# Substitutions in an antibody Fv modelled against a Shewanella ANR family transcriptional regulator

Target, the ANR family regulator (residues written without a prefix): MMKTKKKVESTEYIRTASHAAEQERTGNYGIATLLWGQARQLASSITNYDWADSRMAFCNVRQQRK

Starting Fv (heavy chain H: and light chain L:, each numbered sequentially): VH: QVQLVQSGAEVKKPGSSVKVSCKASGGTIYYYSISWVRQAPGQGLEWMGWIMPLTGTTNYAQKFQGRVIITADESSNTAYMELNSLKSEDTAVYYCAKLGNIPDPNNPGRTIDALDIWGQGTMVTVSS VL: DIVLTQTPLSLPVSLGDQASISCRSSQSSLFSNGNNRLHWYLQKPGQSPKLLIYKASNRFSGVPDRFSGSGSGTDFTLKISRVEAEDLGVYFCSQNTGGNRTTFGAGTKLELK

Here is the predicted structure of the unmutated complex.
Amino acid sequence: MMKTKKKVESTEYIRTASHAAEQERTGNYGIATLLWGQARQLASSITNYDWADSRMAFCNVRQQRK
Amino acid sequence: QVQLVQSGAEVKKPGSSVKVSCKASGGTIYYYSISWVRQAPGQGLEWMGWIMPLTGTTNYAQKFQGRVIITADESSNTAYMELNSLKSEDTAVYYCAKLGNIPDPNNPGRTIDALDIWGQGTMVTVSS
Amino acid sequence: DIVLTQTPLSLPVSLGDQASISCRSSQSSLFSNGNNRLHWYLQKPGQSPKLLIYKASNRFSGVPDRFSGSGSGTDFTLKISRVEAEDLGVYFCSQNTGGNRTTFGAGTKLELK
């Protein structure tokens, strides 16, 4: 198990994750999948990494069902 | 599927700069991370950095910080790596590579998170 | 930074042999979701590296099932059950950390005796 200090997320993470969420809300699941993938890479905390990873997986399933 | 094609070999003098291009086809680079990796003759692989074209965000290996500039141009679907203040030890093959940051088709909900598509490499020779 | 130590650095084989290559990391690659961000690449002579195994044990598309990866945390192994001529080349392990910073091992050259 990795022990880490709590970290402040970058402006880039916040911007990218917000954009991914917007695309997800509007049903653009293909684009949302890619944006959550980028946000996941930018995440400093394990919590945000896991969140972005989960949203990416969700959007990926939804784009395949379209 | 994405394919990466790099610019041709270059011969440079010490103290000059080189800019290698990496043009994608079969898909846009805009949503992917593009990494640059170099390999000196007979040596291993050395990661130089990456760019996320969507945001212009870059991350450079400490060794190259201050000498490397990685950029991307969405309109031409091309990433670039510029290395300044060249020395003879910068003689190497320079590769671009795409991060597989989308879910694996065979395992939905998983990402590859590895460099899944590589360019053909660009030989840069630095000599007097 | 992470140090990846590959052993052996050179592995002479005969075709049909089983081969085993080791990669040890100075920092655990294990994420909270159970995935190890440790990958294997093959660079054949005169070619670009190609992805073989991602996240310790997953074969990339088109990779023959004679290749297998195992391990978790800091110790990883790549095995080739029956070496073929097209398997010759240099094998690199690689690890990603936060911010997707990447480290490569020094490589293991798989070559004919």

All structures and effects on binding described here come from computational prediction, not from measurement at the bench.

## Heavy-chain loops along the target helices

Step 1 makes H:Y31M in CDR-H1, and predicted affinity is essentially unchanged. The tyrosine rests against L34 and forms a hydrogen bond with Q38 that involves the backbone. Methionine keeps the L34 contact without that bond, which suggests that a flexible nonpolar side chain can cover this leucine about as well as a ring. The starting sequence remains the working design.

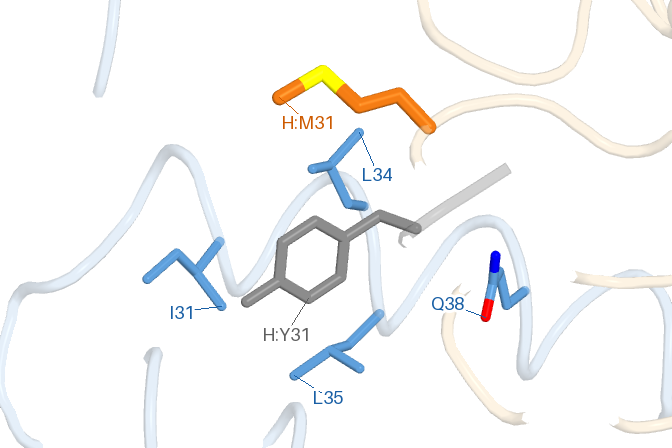
H:Y31M beside I31, L34, L35 and Q38, with the old side chain in gray, the new one in orange and target residues in blue. Dashes in these pictures mark polar contacts in a single prediction; the text goes by what most predictions agree on, which may be fewer bonds.

With H:S33K in step 2, also in CDR-H1, computed binding goes down. The serine only grazes Q41, and the lysine variant cannot be placed reliably on the target. A long, charged side chain may not fit where serine does, although no dependable structure shows this. Serine stays.

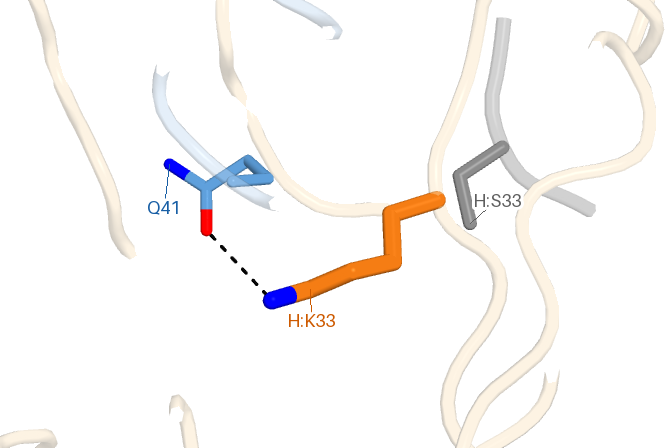
H:S33K and the target's Q41.

Step 3 combines H:L99D + H:G109M in CDR-H3 and leaves predicted affinity about level. Leucine lies against Q41, whereas aspartate accepts a hydrogen bond from it. Methionine reaches A57 from a position where glycine has no lasting contact. The new interactions may merely offset the cost of removing a charge from water and stiffening the loop. Neither substitution is kept.

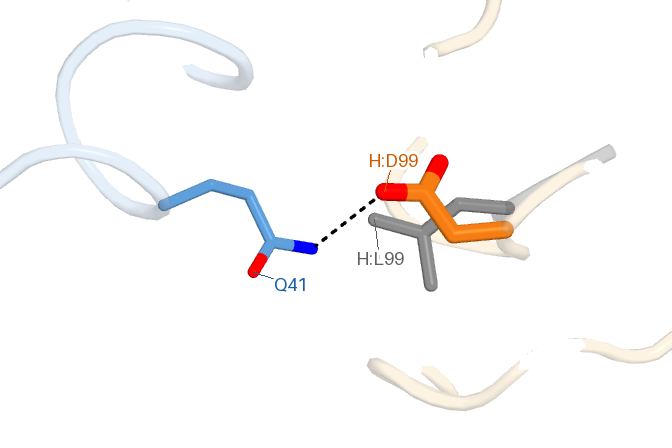
H:L99D shown with Q41.

Computed binding drops sharply in step 4, with H:Y31M + H:S33D + H:M52S. No trustworthy pose emerges for this variant. In the working design, H:M52 of CDR-H2 spreads across Q38, Q41 and L42, a surface that serine is too short to cover, while aspartate brings a charge to the H:S33 site near Q41. Since H:Y31M alone is neutral, the other two are the likelier causes, but their effects cannot be separated. The set is discarded.

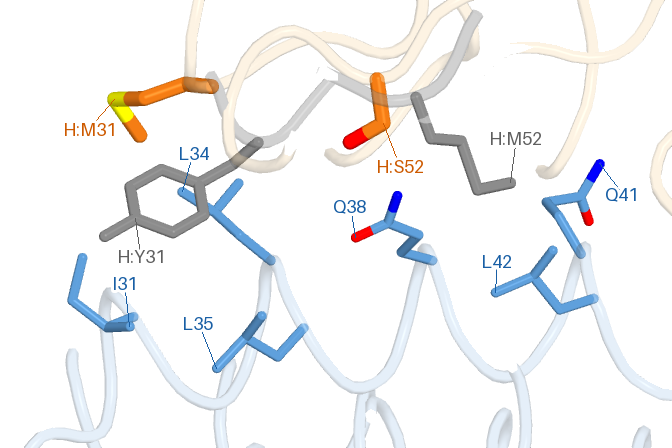
H:M52S and H:Y31M with I31, L34, L35, Q38, Q41 and L42.

For step 5, H:Y31I + H:T57K + H:T111Q, predicted affinity is lower. The original residues span the three heavy-chain loops: H:Y31 meets L34 and Q38, H:T57 meets E12, and H:T111 hydrogen-bonds to R40 while lying against it and M56. Lysine might in principle pair with E12, but the modelled complex is too uncertain to show that or to identify the responsible substitution. The working design is unchanged.

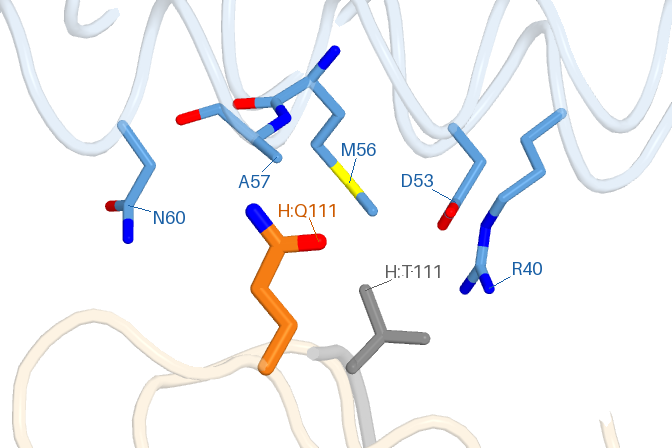
H:T111Q among R40, D53, M56, A57 and N60.

Step 6 introduces H:T57D in CDR-H2, with no appreciable shift in computed binding. Like threonine, the aspartate touches E12, now placing two negative charges close together. That this costs so little suggests a forgiving position, perhaps one where water screens the charges. Threonine is retained.

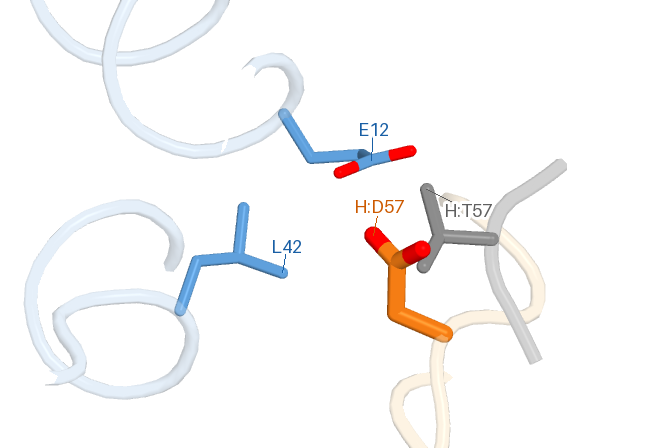
H:T57D next to E12 and L42.

## The light chain facing A43 to D50

Predicted affinity holds roughly steady in step 7, with L:S32P in CDR-L1. Serine donates a hydrogen bond to D50. Proline cannot, and settles against I46 instead, while H:M52 loses its contact with Q41. The exchange of polar for nonpolar contact appears about even, and the proline is not adopted.

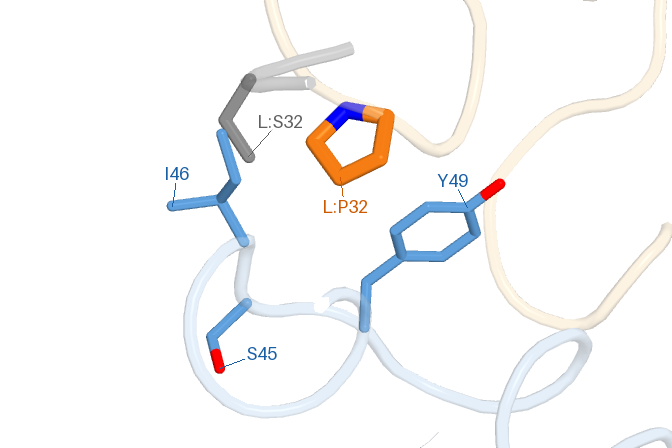
L:S32P with S45, I46 and Y49, the old binder superimposed on the new pose.

Step 8 pairs L:F31R + L:G99A, and computed binding goes up by a large margin. In CDR-L1, phenylalanine lies against Y49, whereas arginine runs along I46 and forms a salt bridge with D50. Its aliphatic stem and charged tip suit a helix that presents nonpolar and acidic residues together.

In CDR-L3, glycine only brushes Q41, but alanine makes a main-chain hydrogen bond to the backbone of A43, in a target loop. H:T111 also gains a hydrogen bond to D53 and contacts with D53 and A57, so the effects extend to the heavy chain. This step alone cannot divide the credit. Both substitutions enter the working design.

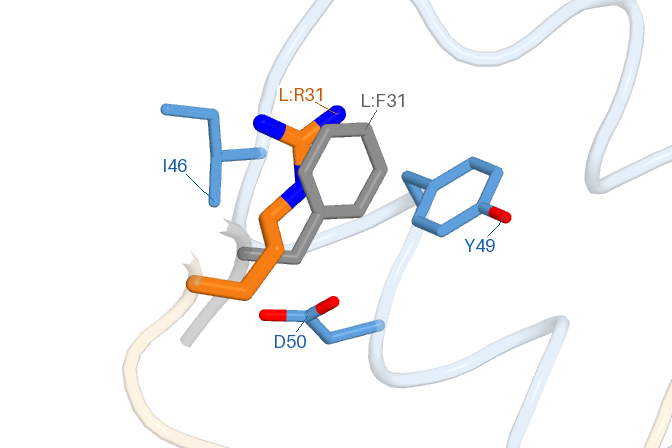
L:F31R with I46, Y49 and D50, the old binder superimposed on the new pose.

## Heavy-chain loops and CDR-L1

H:G56D, the CDR-H2 substitution of step 9, lowers predicted affinity. Neither residue makes a stable contact with the target, and the neighbouring H:T57 actually gains one with L42, so the contacts do not explain the result. The loop may need a backbone conformation that glycine adopts more easily. Glycine stays.

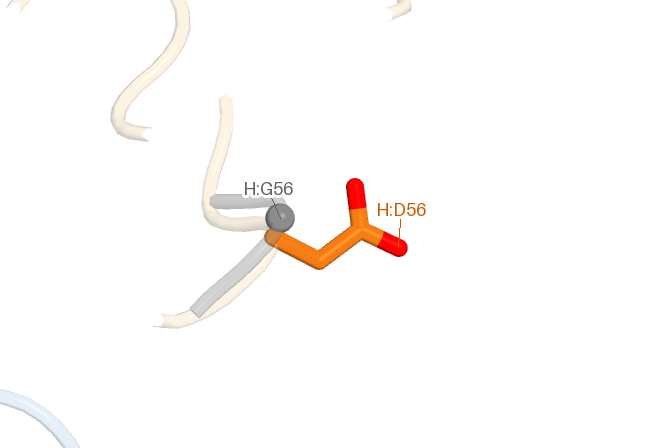
H:G56D, with no target residue near enough to be drawn.

In step 10, H:Y32S + H:I102F + L:R37K, computed binding goes down. Locally, little seems amiss. Serine in CDR-H1 forms a backbone-mediated hydrogen bond with Q38, which the tyrosine only skims. Phenylalanine in CDR-H3 sits against L34, where isoleucine makes only glancing contact with L34 and M56. Lysine in CDR-L1 rests on Y49 as arginine does.

Elsewhere, H:P108 loses its backbone hydrogen bond to N60, and H:T111 trades its packing against D53 and A57 for R40. A less favorable seating of CDR-H3 could account for the decline, which cannot be assigned to one substitution. None is carried forward.

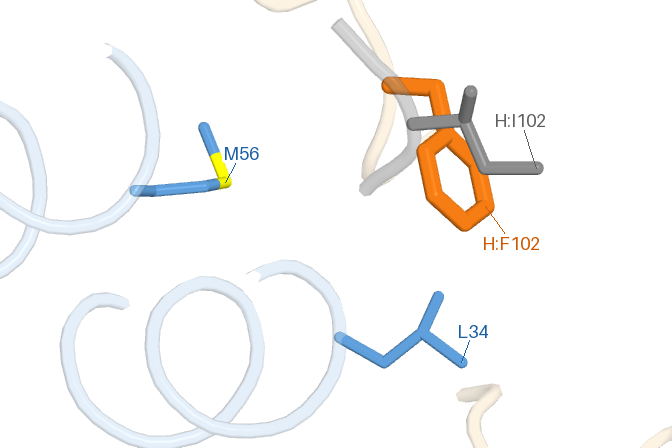
H:I102F with L34 and M56.

Step 11 is the reversion L:R31F, and predicted affinity is much lower. Phenylalanine returns to Y49, giving up the I46 contact and the D50 salt bridge. H:T111 loses its interactions with D53 and A57, and a new backbone hydrogen bond between H:N101 and R40 does not make up the difference. Because L:A99 is still present, this isolates the arginine as a major contributor to the predicted gain of step 8. It stays in the working design.

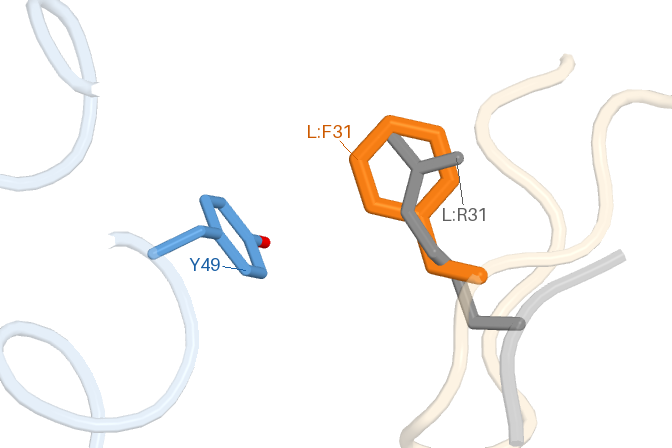
L:R31F and Y49, the old binder superimposed on the new pose.

## CDR-H3 and CDR-L1 around R40 and D53

Step 12 makes H:T111D in CDR-H3, and computed binding goes up. Threonine hydrogen-bonds to D53 and lies against D53, M56 and A57. Aspartate keeps the M56 contact and forms a salt bridge with R40, an attraction that apparently outweighs its closeness to the negative D53.

The pose also shifts, so the bridge may not be the whole explanation. H:T57 reaches L42, H:P108 reaches Q63, and L:R31 gains contact with Y49. H:I112 loses a backbone hydrogen bond to R40, and L:K55 leaves both its salt bridge with D53 and its like-charge approach to R40. H:D111 joins the working design.

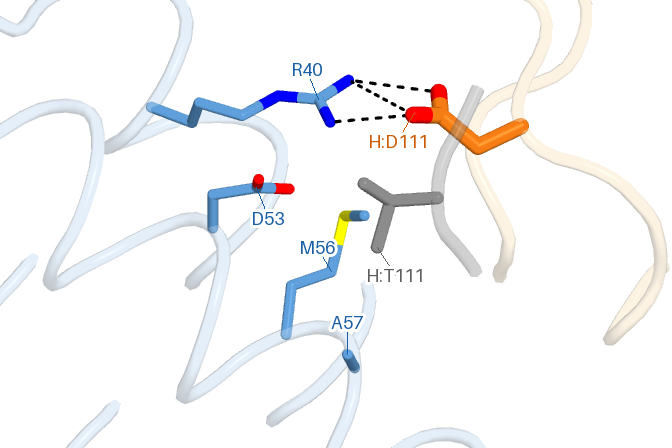
H:T111D with R40, D53, M56 and A57.

With L:R31K in step 13, predicted affinity falls steeply. In the current pose, arginine lies against I46 and Y49. Lysine retains just a marginal contact with I46, and L:N33 loses its hydrogen bond to D53. Positive charge alone is evidently insufficient. As phenylalanine also fares poorly here, the site probably favors arginine's combination of reach, charge and a flat guanidinium group. Arginine is kept.

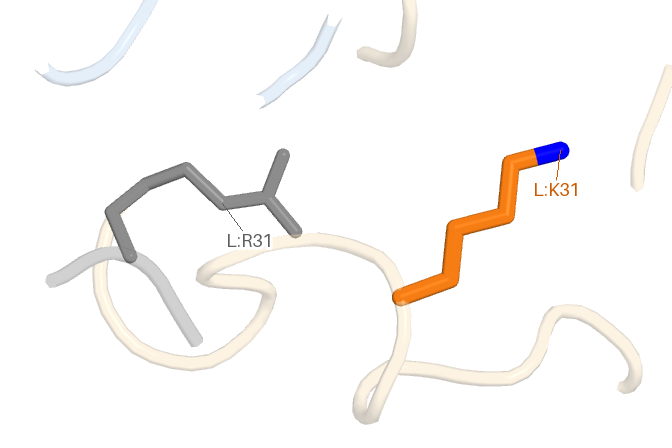
L:R31K, the old binder superimposed on the new pose, with no target residue close enough to draw.

## Binder loops around L34 to Y49

Step 14 brings L:L38F + L:G98V, and computed binding goes down markedly. Neither leucine nor phenylalanine at the CDR-L1 position holds a contact with the target. In CDR-L3, glycine lightly touches A43 and S44, and valine loses even that. The heavy chain is affected too: the H:S33 hydrogen bond to Q41 disappears, as do the contacts of H:W50 with Q41 and H:P108 with Q63. Added bulk in either light-chain loop may disturb how the whole Fv sits. Both substitutions are dropped.

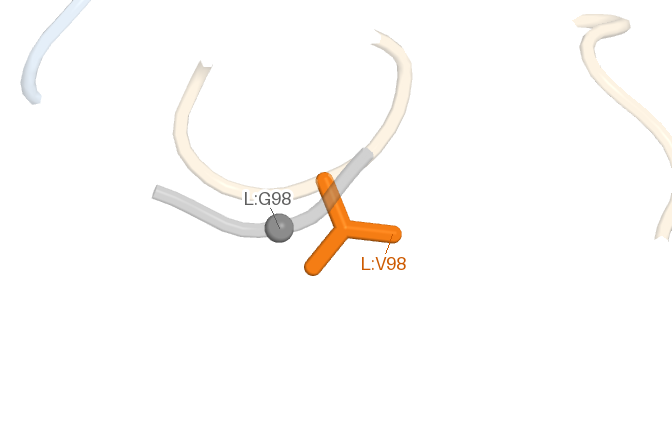
L:G98V, the old binder superimposed on the new pose, with no target residue within drawing range.

Predicted affinity is higher in step 15, with H:Y32D + H:T55V + H:I102Y. Valine in CDR-H2 meets E12 and L42, where threonine has no lasting contact, and its extra methyl group in place of a hydroxyl suits the leucine. Tyrosine in CDR-H3 lies against L34, whereas isoleucine touches G37. Aspartate in CDR-H1 only grazes Q38, replacing a tyrosine that has no stable contact in this pose.

Around them, H:L99 gains contact with Q41, and backbone hydrogen bonds link H:N101 to R40 and L:N100 to Q41. H:T57 releases L42, and H:P108 releases Q63. Better coverage of the two leucines is a plausible reason for the gain, but no substitution is isolated, and the phenylalanine of step 10 also reaches L34 in a variant that fares worse. All three are carried forward.

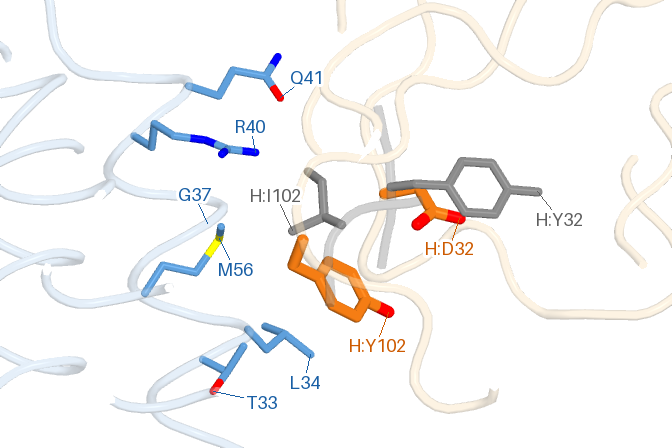
H:I102Y and H:Y32D with T33, L34, G37, R40, Q41 and M56.

Step 16, L:N36S + L:G98V, sends computed binding down a long way. Neither asparagine nor serine in CDR-L1 engages the target steadily, and valine skims A43 and S44 much as glycine does. H:P108 loses its backbone hydrogen bond to N60, but the contacts hardly explain so large a change. L:G98V is shared with step 14, which hints that CDR-L3 needs glycine's small size or flexibility, though the valine is never tested alone. The working design stands.

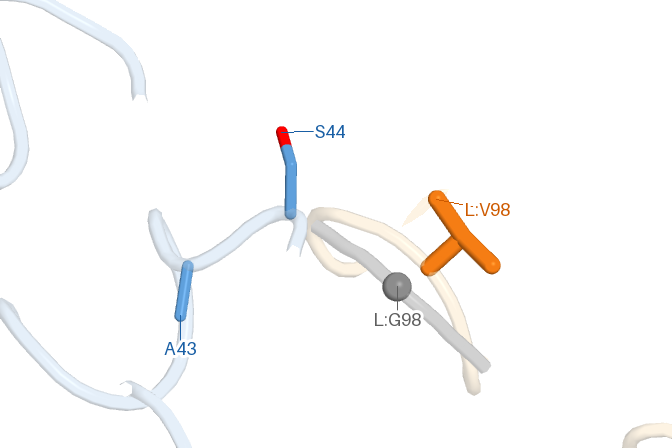
L:G98V beside A43 and S44.

For H:G100N + L:R37Y + L:A99L in step 17, predicted affinity is far lower. Asparagine in CDR-H3 loses glycine's faint contact with R40. Tyrosine in CDR-L1 reproduces both the hydrogen bond and the packing of arginine against Y49. Leucine in CDR-L3 rests on S44 but forfeits alanine's main-chain bond to A43.

Across the interface, H:V55 lets go of E12 and L42, and H:T57 moves from E12 to L42. The larger side chains may prevent a close backbone approach, although their individual effects are unresolved. The set is not kept.

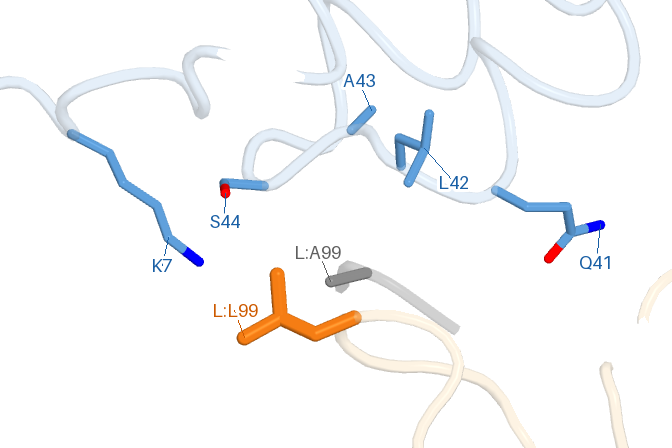
L:A99L with K7, Q41, L42, A43 and S44.

## The resulting interface

The best design overall is that of step 15, carrying H:Y32D + H:T55V + H:I102Y + H:T111D + L:F31R + L:G99A. Its predicted affinity is far higher than that of the starting Fv, and its interface is modelled with confidence.

Final Fv: VH: QVQLVQSGAEVKKPGSSVKVSCKASGGTIYYDSISWVRQAPGQGLEWMGWIMPLVGTTNYAQKFQGRVIITADESSNTAYMELNSLKSEDTAVYYCAKLGNYPDPNNPGRDIDALDIWGQGTMVTVSS VL: DIVLTQTPLSLPVSLGDQASISCRSSQSSLRSNGNNRLHWYLQKPGQSPKLLIYKASNRFSGVPDRFSGSGSGTDFTLKISRVEAEDLGVYFCSQNTGANRTTFGAGTKLELK

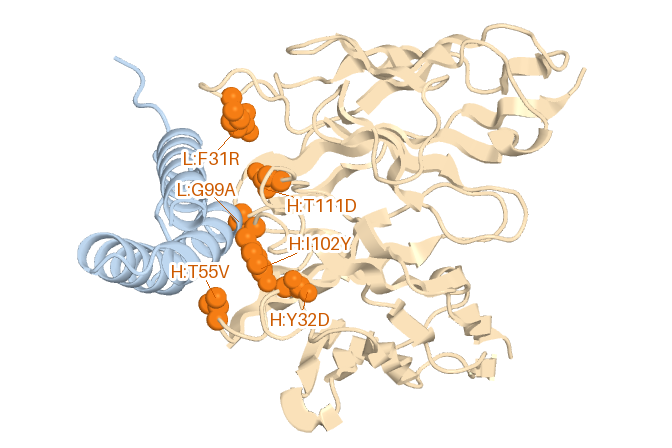
The whole final complex, with the target in pale blue, the binder in pale orange and side chains that differ from the start as orange spheres.

The predictions most clearly favor arginine at L:31, lying along I46, Y49 and D50, and aspartate at H:111, paired with R40 and resting on M56. Both are supported by single substitutions. Nearby, they place polar side chains at L:N33 for D53 and at L:R37 and H:D113 for Y49.

Along L34 to L42, the models favor nonpolar or aromatic cover, though the evidence for each position is less direct. H:Y31 and H:Y102 cover L34, while H:W50, H:M52 and H:V55 gather around L42. Q41 is met by H:L99 and a hydrogen bond from the small H:S33. H:P103 and H:P108 seat CDR-H3 against T33, M56, N60 and Q64, and L:A99 and L:N100 bond backbone to backbone with A43 and Q41. H:Y31 tolerates methionine, H:T57 aspartate and L:S32 proline, each without predicted gain.

The predictions disfavor lysine or phenylalanine at L:31, lysine at H:33 and aspartate at H:56. On the weaker evidence of combined substitutions, they also argue against shortening H:M52 or enlarging L:G98, L:A99 and H:G100.